# Side-chain chemistry at an antibody interface with hydroxymyristoyl-ACP dehydratase

The starting design is an antibody Fv that sets loops from both chains against hydroxymyristoyl-ACP dehydratase from an unclassified Brevundimonas. All structures and binding outcomes here come from computational prediction, not from measurement. Residues are numbered sequentially along each chain.

Target sequence: MKPALSVPLDHPALPGHFPGNPLVPGVMILDLLADDWRELSPDRPLRGIRKAKFQRMLAPGEKLSVEWAEIRDDKVSFRAFVGDEILATGQFALA

Starting design: VH: EVKLVESGGGLVKPGGSLKLSCAASGFTFSKYNMSWVRQSPEKRLEWVAEVFKSPGLLYYPDTVTGRFTISRDNAKNILYLEMSSLRSEDTAMYYCTRMGYDFRTGKLTAYWGQGTLVTVSA VL: DILLTQSPASLSASVGETVTITCRASENVFSALAWYQQKQGKSPQLLVYNANSLAEGVPSRFSGSGSDTQFSLKINTLQPEDFGTYYCQHYLNLPATFGGGTKLEIK

Here is the predicted structure of the unmutated complex.
Amino acid sequence: MKPALSVPLDHPALPGHFPGNPLVPGVMILDLLADDWRELSPDRPLRGIRKAKFQRMLAPGEKLSVEWAEIRDDKVSFRAFVGDEILATGQFALA
Amino acid sequence: EVKLVESGGGLVKPGGSLKLSCAASGFTFSKYNMSWVRQSPEKRLEWVAEVFKSPGLLYYPDTVTGRFTISRDNAKNILYLEMSSLRSEDTAMYYCTRMGYDFRTGKLTAYWGQGTLVTVSA
Amino acid sequence: DILLTQSPASLSASVGETVTITCRASENVFSALAWYQQKQGKSPQLLVYNANSLAEGVPSRFSGSGSDTQFSLKINTLQPEDFGTYYCQHYLNLPATFGGGTKLEIK
């Protein structure tokens, strides 16, 4: 079993404090993950999203990290975390 | 002022094709994800395609996968929906939408165009 | 896909009354739920997001409540401009889905 690389996702668009109980929409989290993939693997462009499931909400200012699995069948799976807590799982299609 | 104007709807026979356009203005188009939402004659709403600001990133639900293609022209500020193998159940008002989340305020905004009608009938 | 079930499908009410519309999700959507108003001949307009936050420009007689799988939209002191159809929508997973709508008619 080969573990996926765990890459912390520090994104400057997730700064500071939000008032109340704000929610970061799932599509915005997918944008952040896509940015991370593009920096990590610029020679393998994304083609689309296959699936995404969210296990919790992301609060503004929380630090998101991601594990990318090995590429298989022109797809790459991810697991996104806040600390040790899983936030989302899903899969991108590659061009 | 954010403005979205759809066009390209019309009457088409089953199995036919149609291409919708949405002219966008009043915002920096390339910085936003854009979507198509349709409303059936029974008034049911369905999200049918999304193109992300991230280059090449698309999403389709299973109901339209393989038949619909969303695309964007960031130079012209136009969102497209190419529809093929059309069926009677694709009859709907098609809306161009932009949903946005502002990290600083925590506000969600939603902009909809006026819609363009697609009728698929023998 | 997450199924949203709205209740009731339609109701009639008079100006000045208070009404409540409910939305039940088949899976936990936490607070990732919005409400839209659609007036006849118009496109939907956002009323509530994050379950209980009013969109900009929305009168305070509207309020959203609930979390997880059970949500409500309350309209206090109905005005003539409030008649139309109301939809809930989740935006947690892909695809985002809508409820079947609730038609609010003048009595």
């Amino acid at each position: 079993m080969k573990p996926a690389l765990s890459v912390p996702l520090d994104h400057p668009a997730l700064p500071g404090h939000f008032p109340g109980n704000p929610l970061v929409p799932g599509v915005m989290i997918l944008d952040l993950l896509a940015d991370d993939w593009r920096e990590l693997s610029p020679d393998r462009p994304l083609r689309g999203i296959r699936k995404a499931k969210f296990q919790r909400m992301l609060a503004p200012g929380e630090k998101l990290s991601v594990e990318w699995a090995e590429i298989r069948d022109d797809k790459v799976s991810f697991r996104a975390f806040v600390g040790d807590e899983i936030l989302a799982t899903g899969q991108f299609a590659l061009a | 002022e954010v403005k979205l104007v759809e066009s390209g709807g019309g009457l088409v026979k089953p199995g036919g094709s149609l291409k919708l356009s949405c002219a966008a203005s009043g915002f920096t188009f390339s910085k936003y994800n854009m979507s198509w939402v349709r409303q059936s004659p029974e008034k049911r709403l369905e999200w049918v395609a999304e193109v992300f600001k991230s280059p090449g990133l698309l999403y389709y639900p299973d109901t339209v996968t393989g038949r619909f293609t969303i695309s964007r022209d960031n130079a012209k500020n136009i969102l497209y929906l190419e529809m093929s193998s059309l069926r009677s159940e694709d009859t709907a008002m098609y809306y161009c939408t932009r949903m946005g989340y502002d990290f600083r305020t925590g506000k969600l905004t939603a902009y909809w165009g006026q819609g363009t009608l697609v009728t698929v009938s023998a | 896909d997450i199924l949203l079930t709205q209740s009731p499908a339609s109701l009639s009410a008079s100006v000045g009354e208070t009404v409540t519309i409910t939305c039940r999700a088949s899976e936990n959507v936490f607070s990732a739920l919005a409400w839209y108003q659609q007036k006849q001949g118009k496109s939907p307009q956002l009323l509530v997001y994050n379950a209980n936050s009013l969109a900009e420009g929305v009168p305070s007689r509207f309020s959203g409540s609930g979390s997880d799988t059970q949500f409500s939209l309350k309209i206090n002191t109905l005005q003539p401009e409030d008649f139309g159809t109301y939809y809930c929508q989740h935006y947690l997973n892909l695809p985002a889905t809508f409820g079947g709508g609730t038609k609010l008619e003048i009595k």

Heavy-chain CDR-H2 lies along the target strand around I49, while heavy-chain N33 and K53 engage target D31 on a helix. CDR-H3 rests aromatic rings on target L23 to P25 and M28, and the light chain covers target K53 to M57. Each candidate is built from, and compared with, the best design so far, called the template.

## The target strands and neighbouring loop

The first candidate combines heavy-chain L58V with light-chain S53N and N93E, and is a better predicted binder. Like the asparagine before it, light-chain E93 hydrogen-bonds to the target F54 backbone, but its negative charge adds a salt bridge with target K53. Light-chain N53 gains a hydrogen bond to the target P19 backbone, and heavy-chain V58 shifts its backbone pairing from target I49 to R47. The charge pair is a plausible contributor, and all three substitutions enter the template.

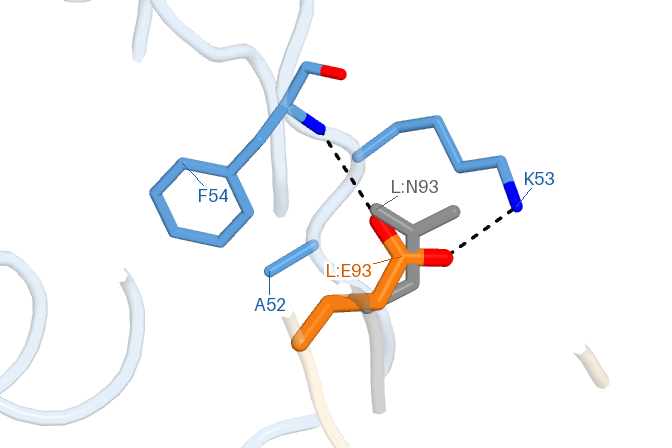
Light-chain N93E beside target A52, K53 and F54, with the old side chain in gray, the new one in orange and target residues in blue. Here and below, any dashes link polar atoms that lie close in one sampled model; some don't hold up in repeat predictions, and the text doesn't count them.

With heavy-chain G56R and light-chain N50D, predicted binding weakens. The arginine, like the glycine, only grazes target L46 and R47. The aspartate trades a hydrogen bond to the target N21 backbone for contact with target L23, a poor partner for a charge. Heavy-chain N33 also loses its bond to target D31.

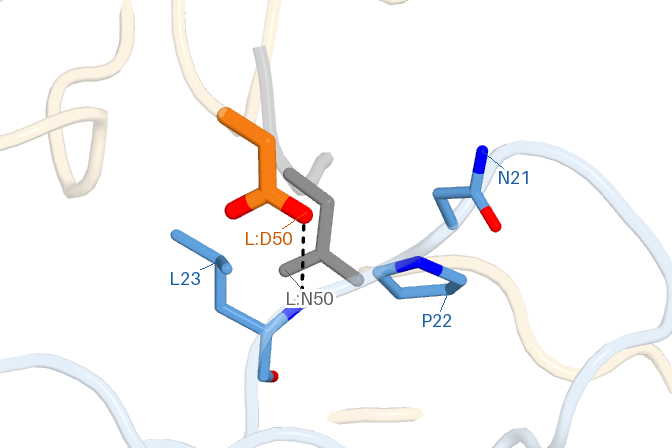
Light-chain N50D with target N21, P22 and L23.

Heavy-chain F52Y with light-chain E93V scores far below the template. The model cannot place this candidate reliably, so its contacts are unknown. Valine cannot reproduce the salt bridge with target K53, but the tyrosine also adds a hydroxyl near target V27, D31 and I49, and this comparison cannot separate the two.

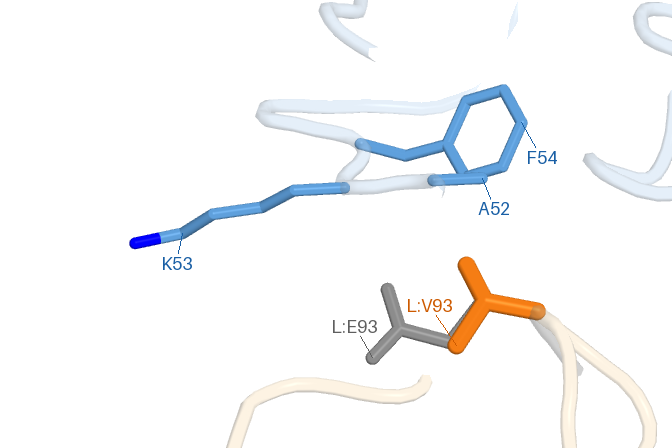
Light-chain E93V with target A52, K53 and F54.

## The heavy-chain loops

The candidate carrying heavy-chain Y59R and G106K is a poorer predicted binder. The arginine keeps contact with target I49 and adds hydrogen bonds to the backbone of I49 and R50, while the lysine reaches target L14 and P15. However, heavy-chain V58 loses its pairing with target R47, and heavy-chain Y101 leaves target M28. The new contacts may not repay these losses.

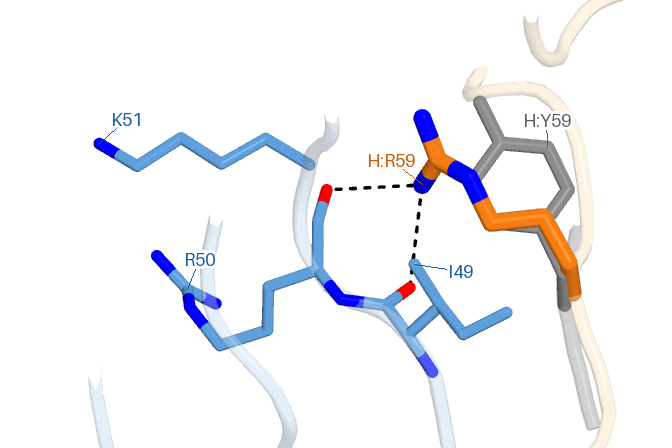
Heavy-chain Y59R with target I49, R50 and K51.

Heavy-chain Y59I and R104T together are predicted to bind much more weakly. Isoleucine still meets target I49, but threonine gives up the arginine's contact and backbone hydrogen bond with target H11. The pairing of heavy-chain V58 with target R47 again disappears, suggesting that the neighbouring tyrosine helps seat CDR-H2.

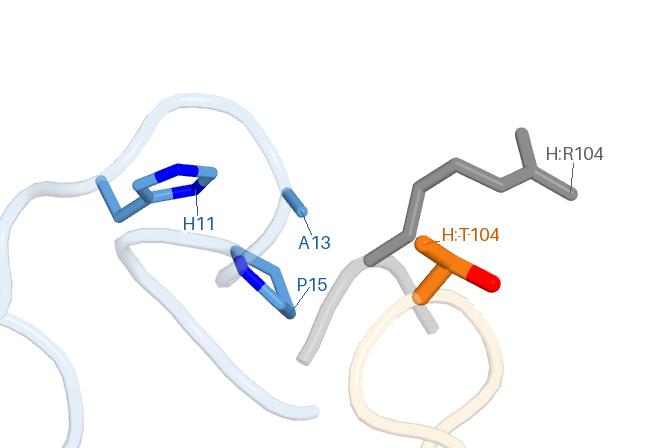
Heavy-chain R104T with target H11, A13 and P15.

Introducing heavy-chain F52H and Y101K makes binding far less likely, by the model, which finds no dependable arrangement for the complex. In the template, heavy-chain Y101 covers target L23, V24, P25 and M28 and hydrogen-bonds to the loop's backbone. A flexible, charged lysine probably suits that nonpolar surface poorly, and histidine is also more polar than the phenylalanine it replaces.

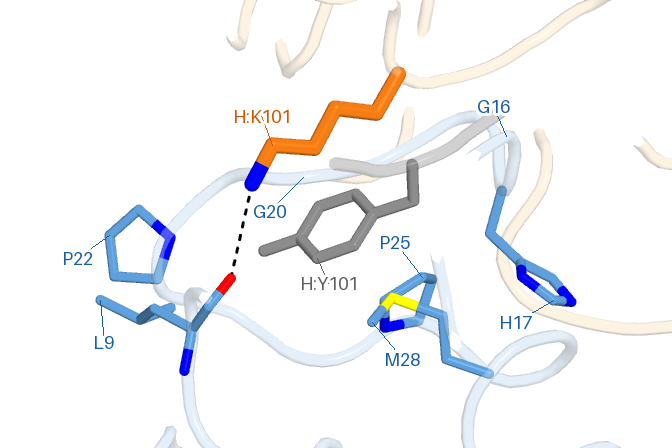
Heavy-chain Y101K with target residues including H17, P22, P25 and M28.

## The target helix and the patches on either side

Heavy-chain K107E with light-chain L92F is predicted to bind more tightly. Heavy-chain position 107 makes no lasting target contact with either charge. Light-chain F92 keeps the leucine's backbone bond to target G26 and its contact with F54, and extends over target R56 and M57. The broader ring is the likelier explanation, although a charge effect is not excluded. Both substitutions are carried forward.

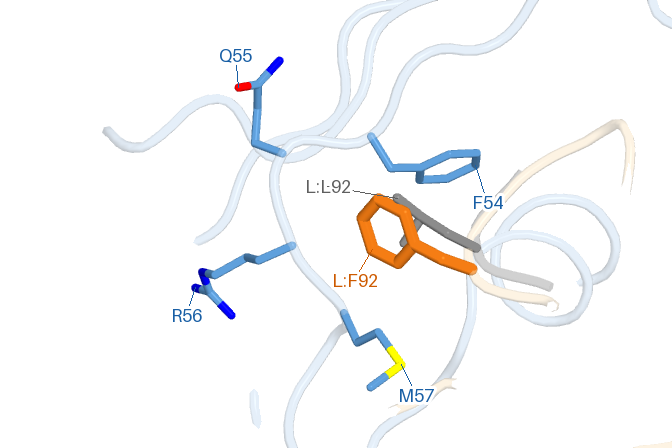
Light-chain L92F with target F54, Q55, R56 and M57.

Three heavy-chain substitutions, S54Y, Y101D and G106N, give a much poorer predicted binder that sits differently on the target. The new tyrosine exchanges serine's hydrogen bond to target R38 for contact with target V27, M28 and D31. The aspartate abandons target L23, P25 and M28, and the asparagine only brushes the surface. Heavy-chain N33 and K53 both release target D31, so the disruption extends beyond the substituted sites.

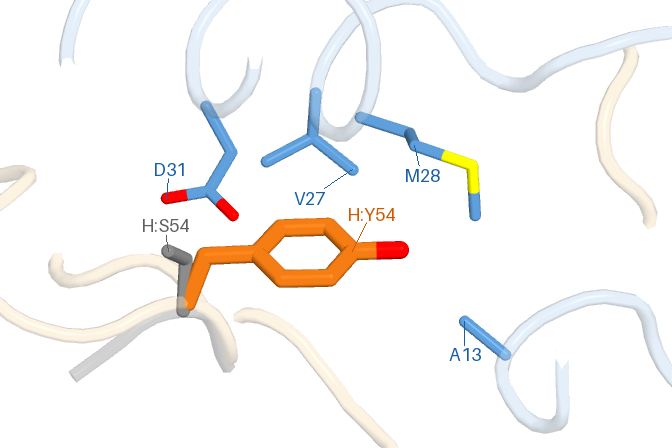
Heavy-chain S54Y with target A13, V27, M28 and D31, the old binder superimposed on the new pose.

Heavy-chain F52Y, now paired with light-chain S31I, scores above the template. Where serine only skimmed target L23 and M57, isoleucine presses a nonpolar side chain against both. The tyrosine retains target I49 but loses V27 and D31, and light-chain F92 gains a backbone bond to target V27. Both substitutions join the template. Since tyrosine is tolerated here, E93V becomes the likelier cause of the third candidate's decline.

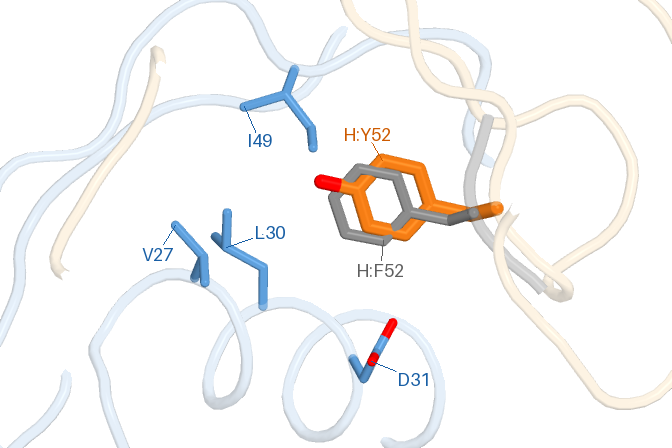
Heavy-chain F52Y with target V27, L30, D31 and I49.

Predicted binding falls sharply with heavy-chain Y101M and light-chain F30S. Methionine still touches target P25 and M28 but loses both the contact and the hydrogen bond with target L23. Serine keeps only target M57 from the Q55 to M57 stretch that phenylalanine covered. Each removes a ring, and either loss of coverage could matter.

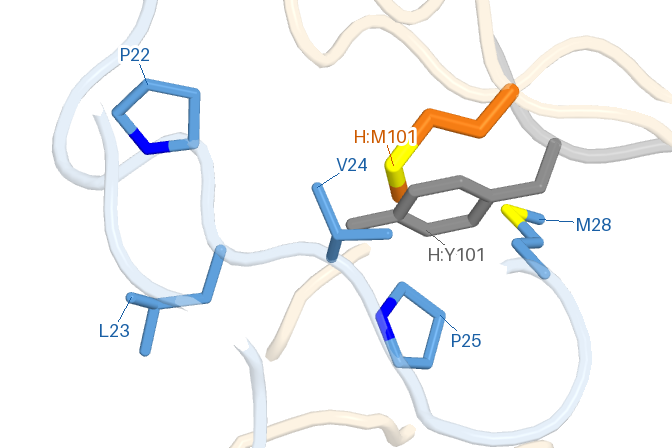
Heavy-chain Y101M with target P22, L23, V24, P25 and M28.

Light-chain F30I and E93L yield a candidate far less likely to bind, by the model, with a placement too uncertain to interpret. Isoleucine offers less surface than phenylalanine to target Q55 to M57, and leucine cannot pair with the charge of target K53. Both nonpolar replacements of light-chain E93 thus accompany an unsettled complex, though neither is tested alone.

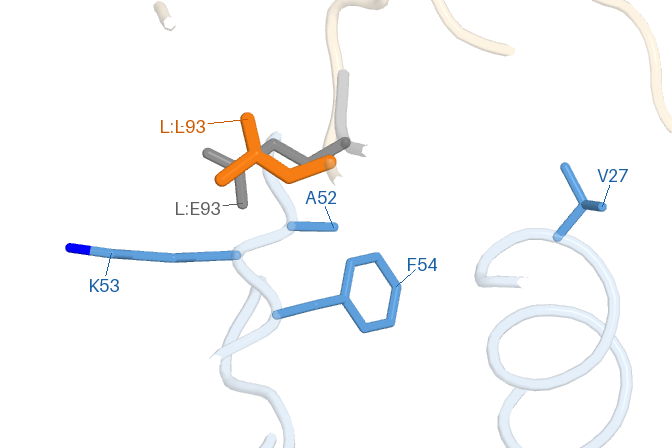
Light-chain E93L with target V27, A52, K53 and F54.

The light-chain pair Y91D and F92L scores well below the template, and the binder shifts. Aspartate loses the tyrosine's contact with target P25. Leucine retains target F54 but gives up R56, M57 and the backbone bonds to target G26 and V27. Heavy-chain Y101 also leaves target L23, suggesting that these light-chain rings help position the whole Fv.

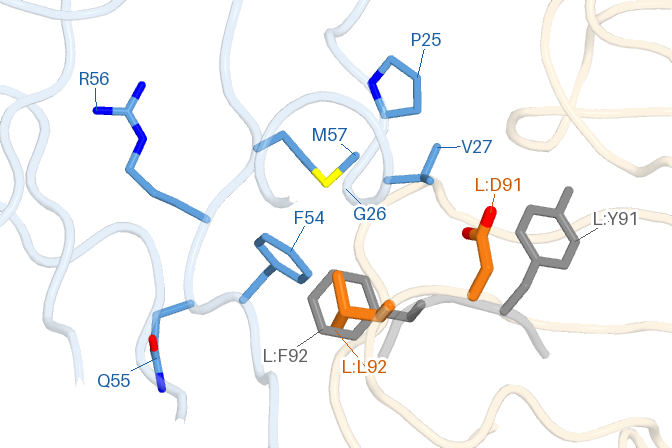
Light-chain F92L and Y91D with target P25 to V27 and F54 to M57.

When light-chain F92L is instead combined with light-chain V29I, the result is again a far poorer predicted binder. Position 29 goes from marginal contact with target M57 to no consistent contact, while the leucine loses the same interactions as before. The repetition strengthens the inference that light-chain position 92 benefits from a ring.

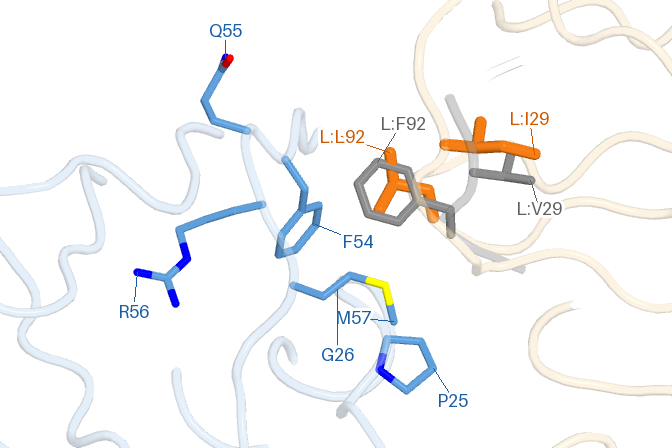
Light-chain F92L and V29I with target P25, G26 and F54 to M57.

## The surface around target I49 and the tip of CDR-H3

Heavy-chain L57T with light-chain L94F is predicted to bind far more weakly. Leucine at heavy-chain 57 spans target L46, G48 and F92, whereas the shorter, more polar threonine reaches only L46. The light-chain phenylalanine meets the same target V27, L30 and I49 as its predecessor, so its extra bulk brings no new partner.

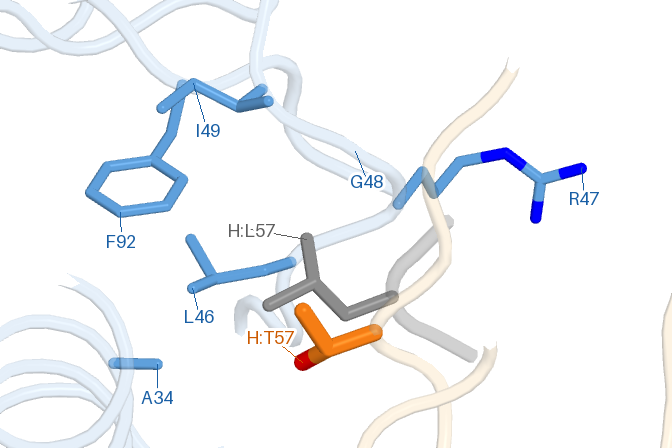
Heavy-chain L57T with target A34, L46 to I49 and F92.

Substituting heavy-chain R104I and T105M makes binding much less likely, by the model. The original residues lie only loosely against the target loop between P15 and P22. Isoleucine now contacts target H11 and L14, and methionine contacts target F18. These apparent gains do not explain the decline.

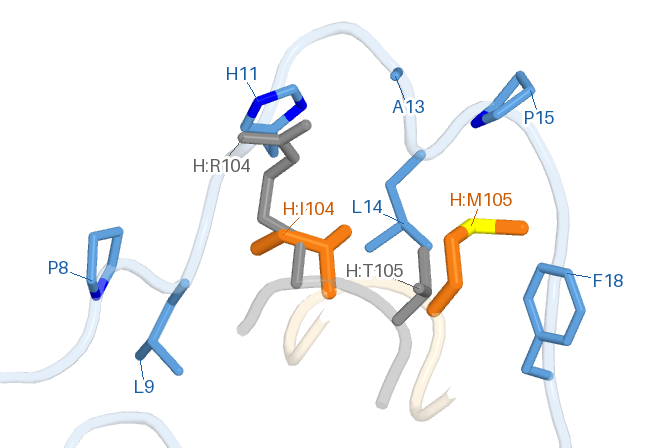
Heavy-chain R104I and T105M with target residues including H11, L14, P15 and F18.

Heavy-chain T105S and light-chain L94I score far below the template. Serine remains peripheral, like threonine, while isoleucine keeps target L30 and I49 but loses V27. Heavy-chain contacts with target M28, D31 and R47 also lapse. Branching nearer the backbone may alter how light-chain position 94 fits, although the serine could contribute.

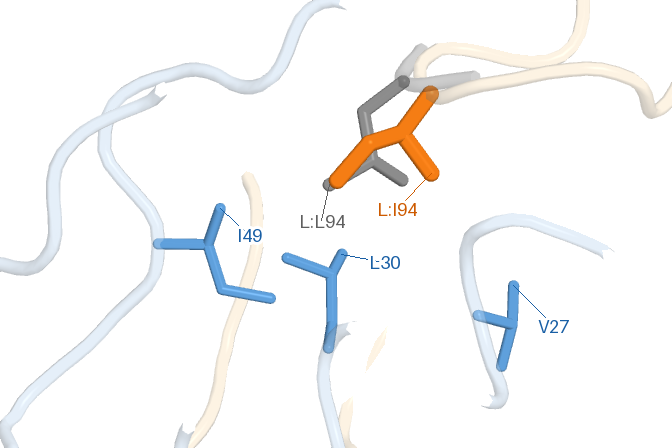
Light-chain L94I with target V27, L30 and I49.

Heavy-chain Y52M, V58K and F103I produce a poorer predicted binder. Methionine adds target L30 to the existing I49 contact, but light-chain L94 loses target I49. Lysine keeps the backbone bond to target I49 and drops that to R47. Isoleucine holds target V24 and M28 while exchanging L14 for V7. Weaker strand pairing is one possible cause.

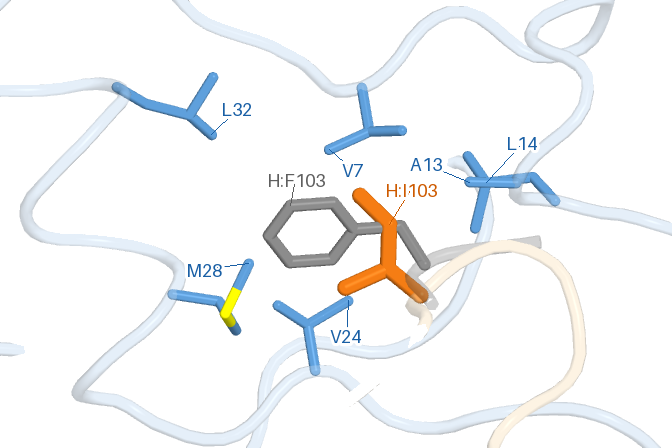
Heavy-chain F103I with target residues including V7, L14, V24 and M28.

## The complete interface

The best design is the ninth candidate, carrying heavy-chain F52Y, L58V and K107E and light-chain S31I, S53N, L92F and N93E. It is a far better predicted binder than the starting design, with moderate confidence in the modelled interface.

Final design: VH: EVKLVESGGGLVKPGGSLKLSCAASGFTFSKYNMSWVRQSPEKRLEWVAEVYKSPGLVYYPDTVTGRFTISRDNAKNILYLEMSSLRSEDTAMYYCTRMGYDFRTGELTAYWGQGTLVTVSA VL: DILLTQSPASLSASVGETVTITCRASENVFIALAWYQQKQGKSPQLLVYNANNLAEGVPSRFSGSGSDTQFSLKINTLQPEDFGTYYCQHYFELPATFGGGTKLEIK

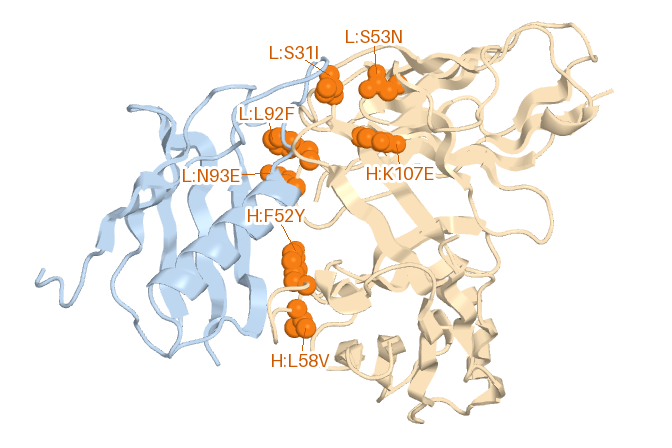
The whole final complex, with the target in pale blue, the binder in pale orange and side chains that differ from the start as orange spheres.

Because substitutions are always combined, preferences at single positions remain inferences. The predictions favor broad nonpolar coverage: aromatic rings at light-chain 30 and 92 over target F54 to M57, isoleucine at light-chain 31 against target L23 and M57, and rings at heavy-chain 101 and 103 and light-chain 91 over target L23 to M28. Around target I49, they favor leucines at heavy-chain 57 and light-chain 94, with aromatic residues at heavy-chain 52 and 59.

The favored polar contacts have specific partners. Light-chain E93, joined by light-chain E27, pairs with target K53; heavy-chain N33 and K53 engage target D31; and the heavy-chain V58 backbone bonds to target R47 and I49. The predictions disfavor replacing the rings with smaller or charged side chains, making light-chain position 93 nonpolar, and adding peripheral contacts at the expense of the strand pairing.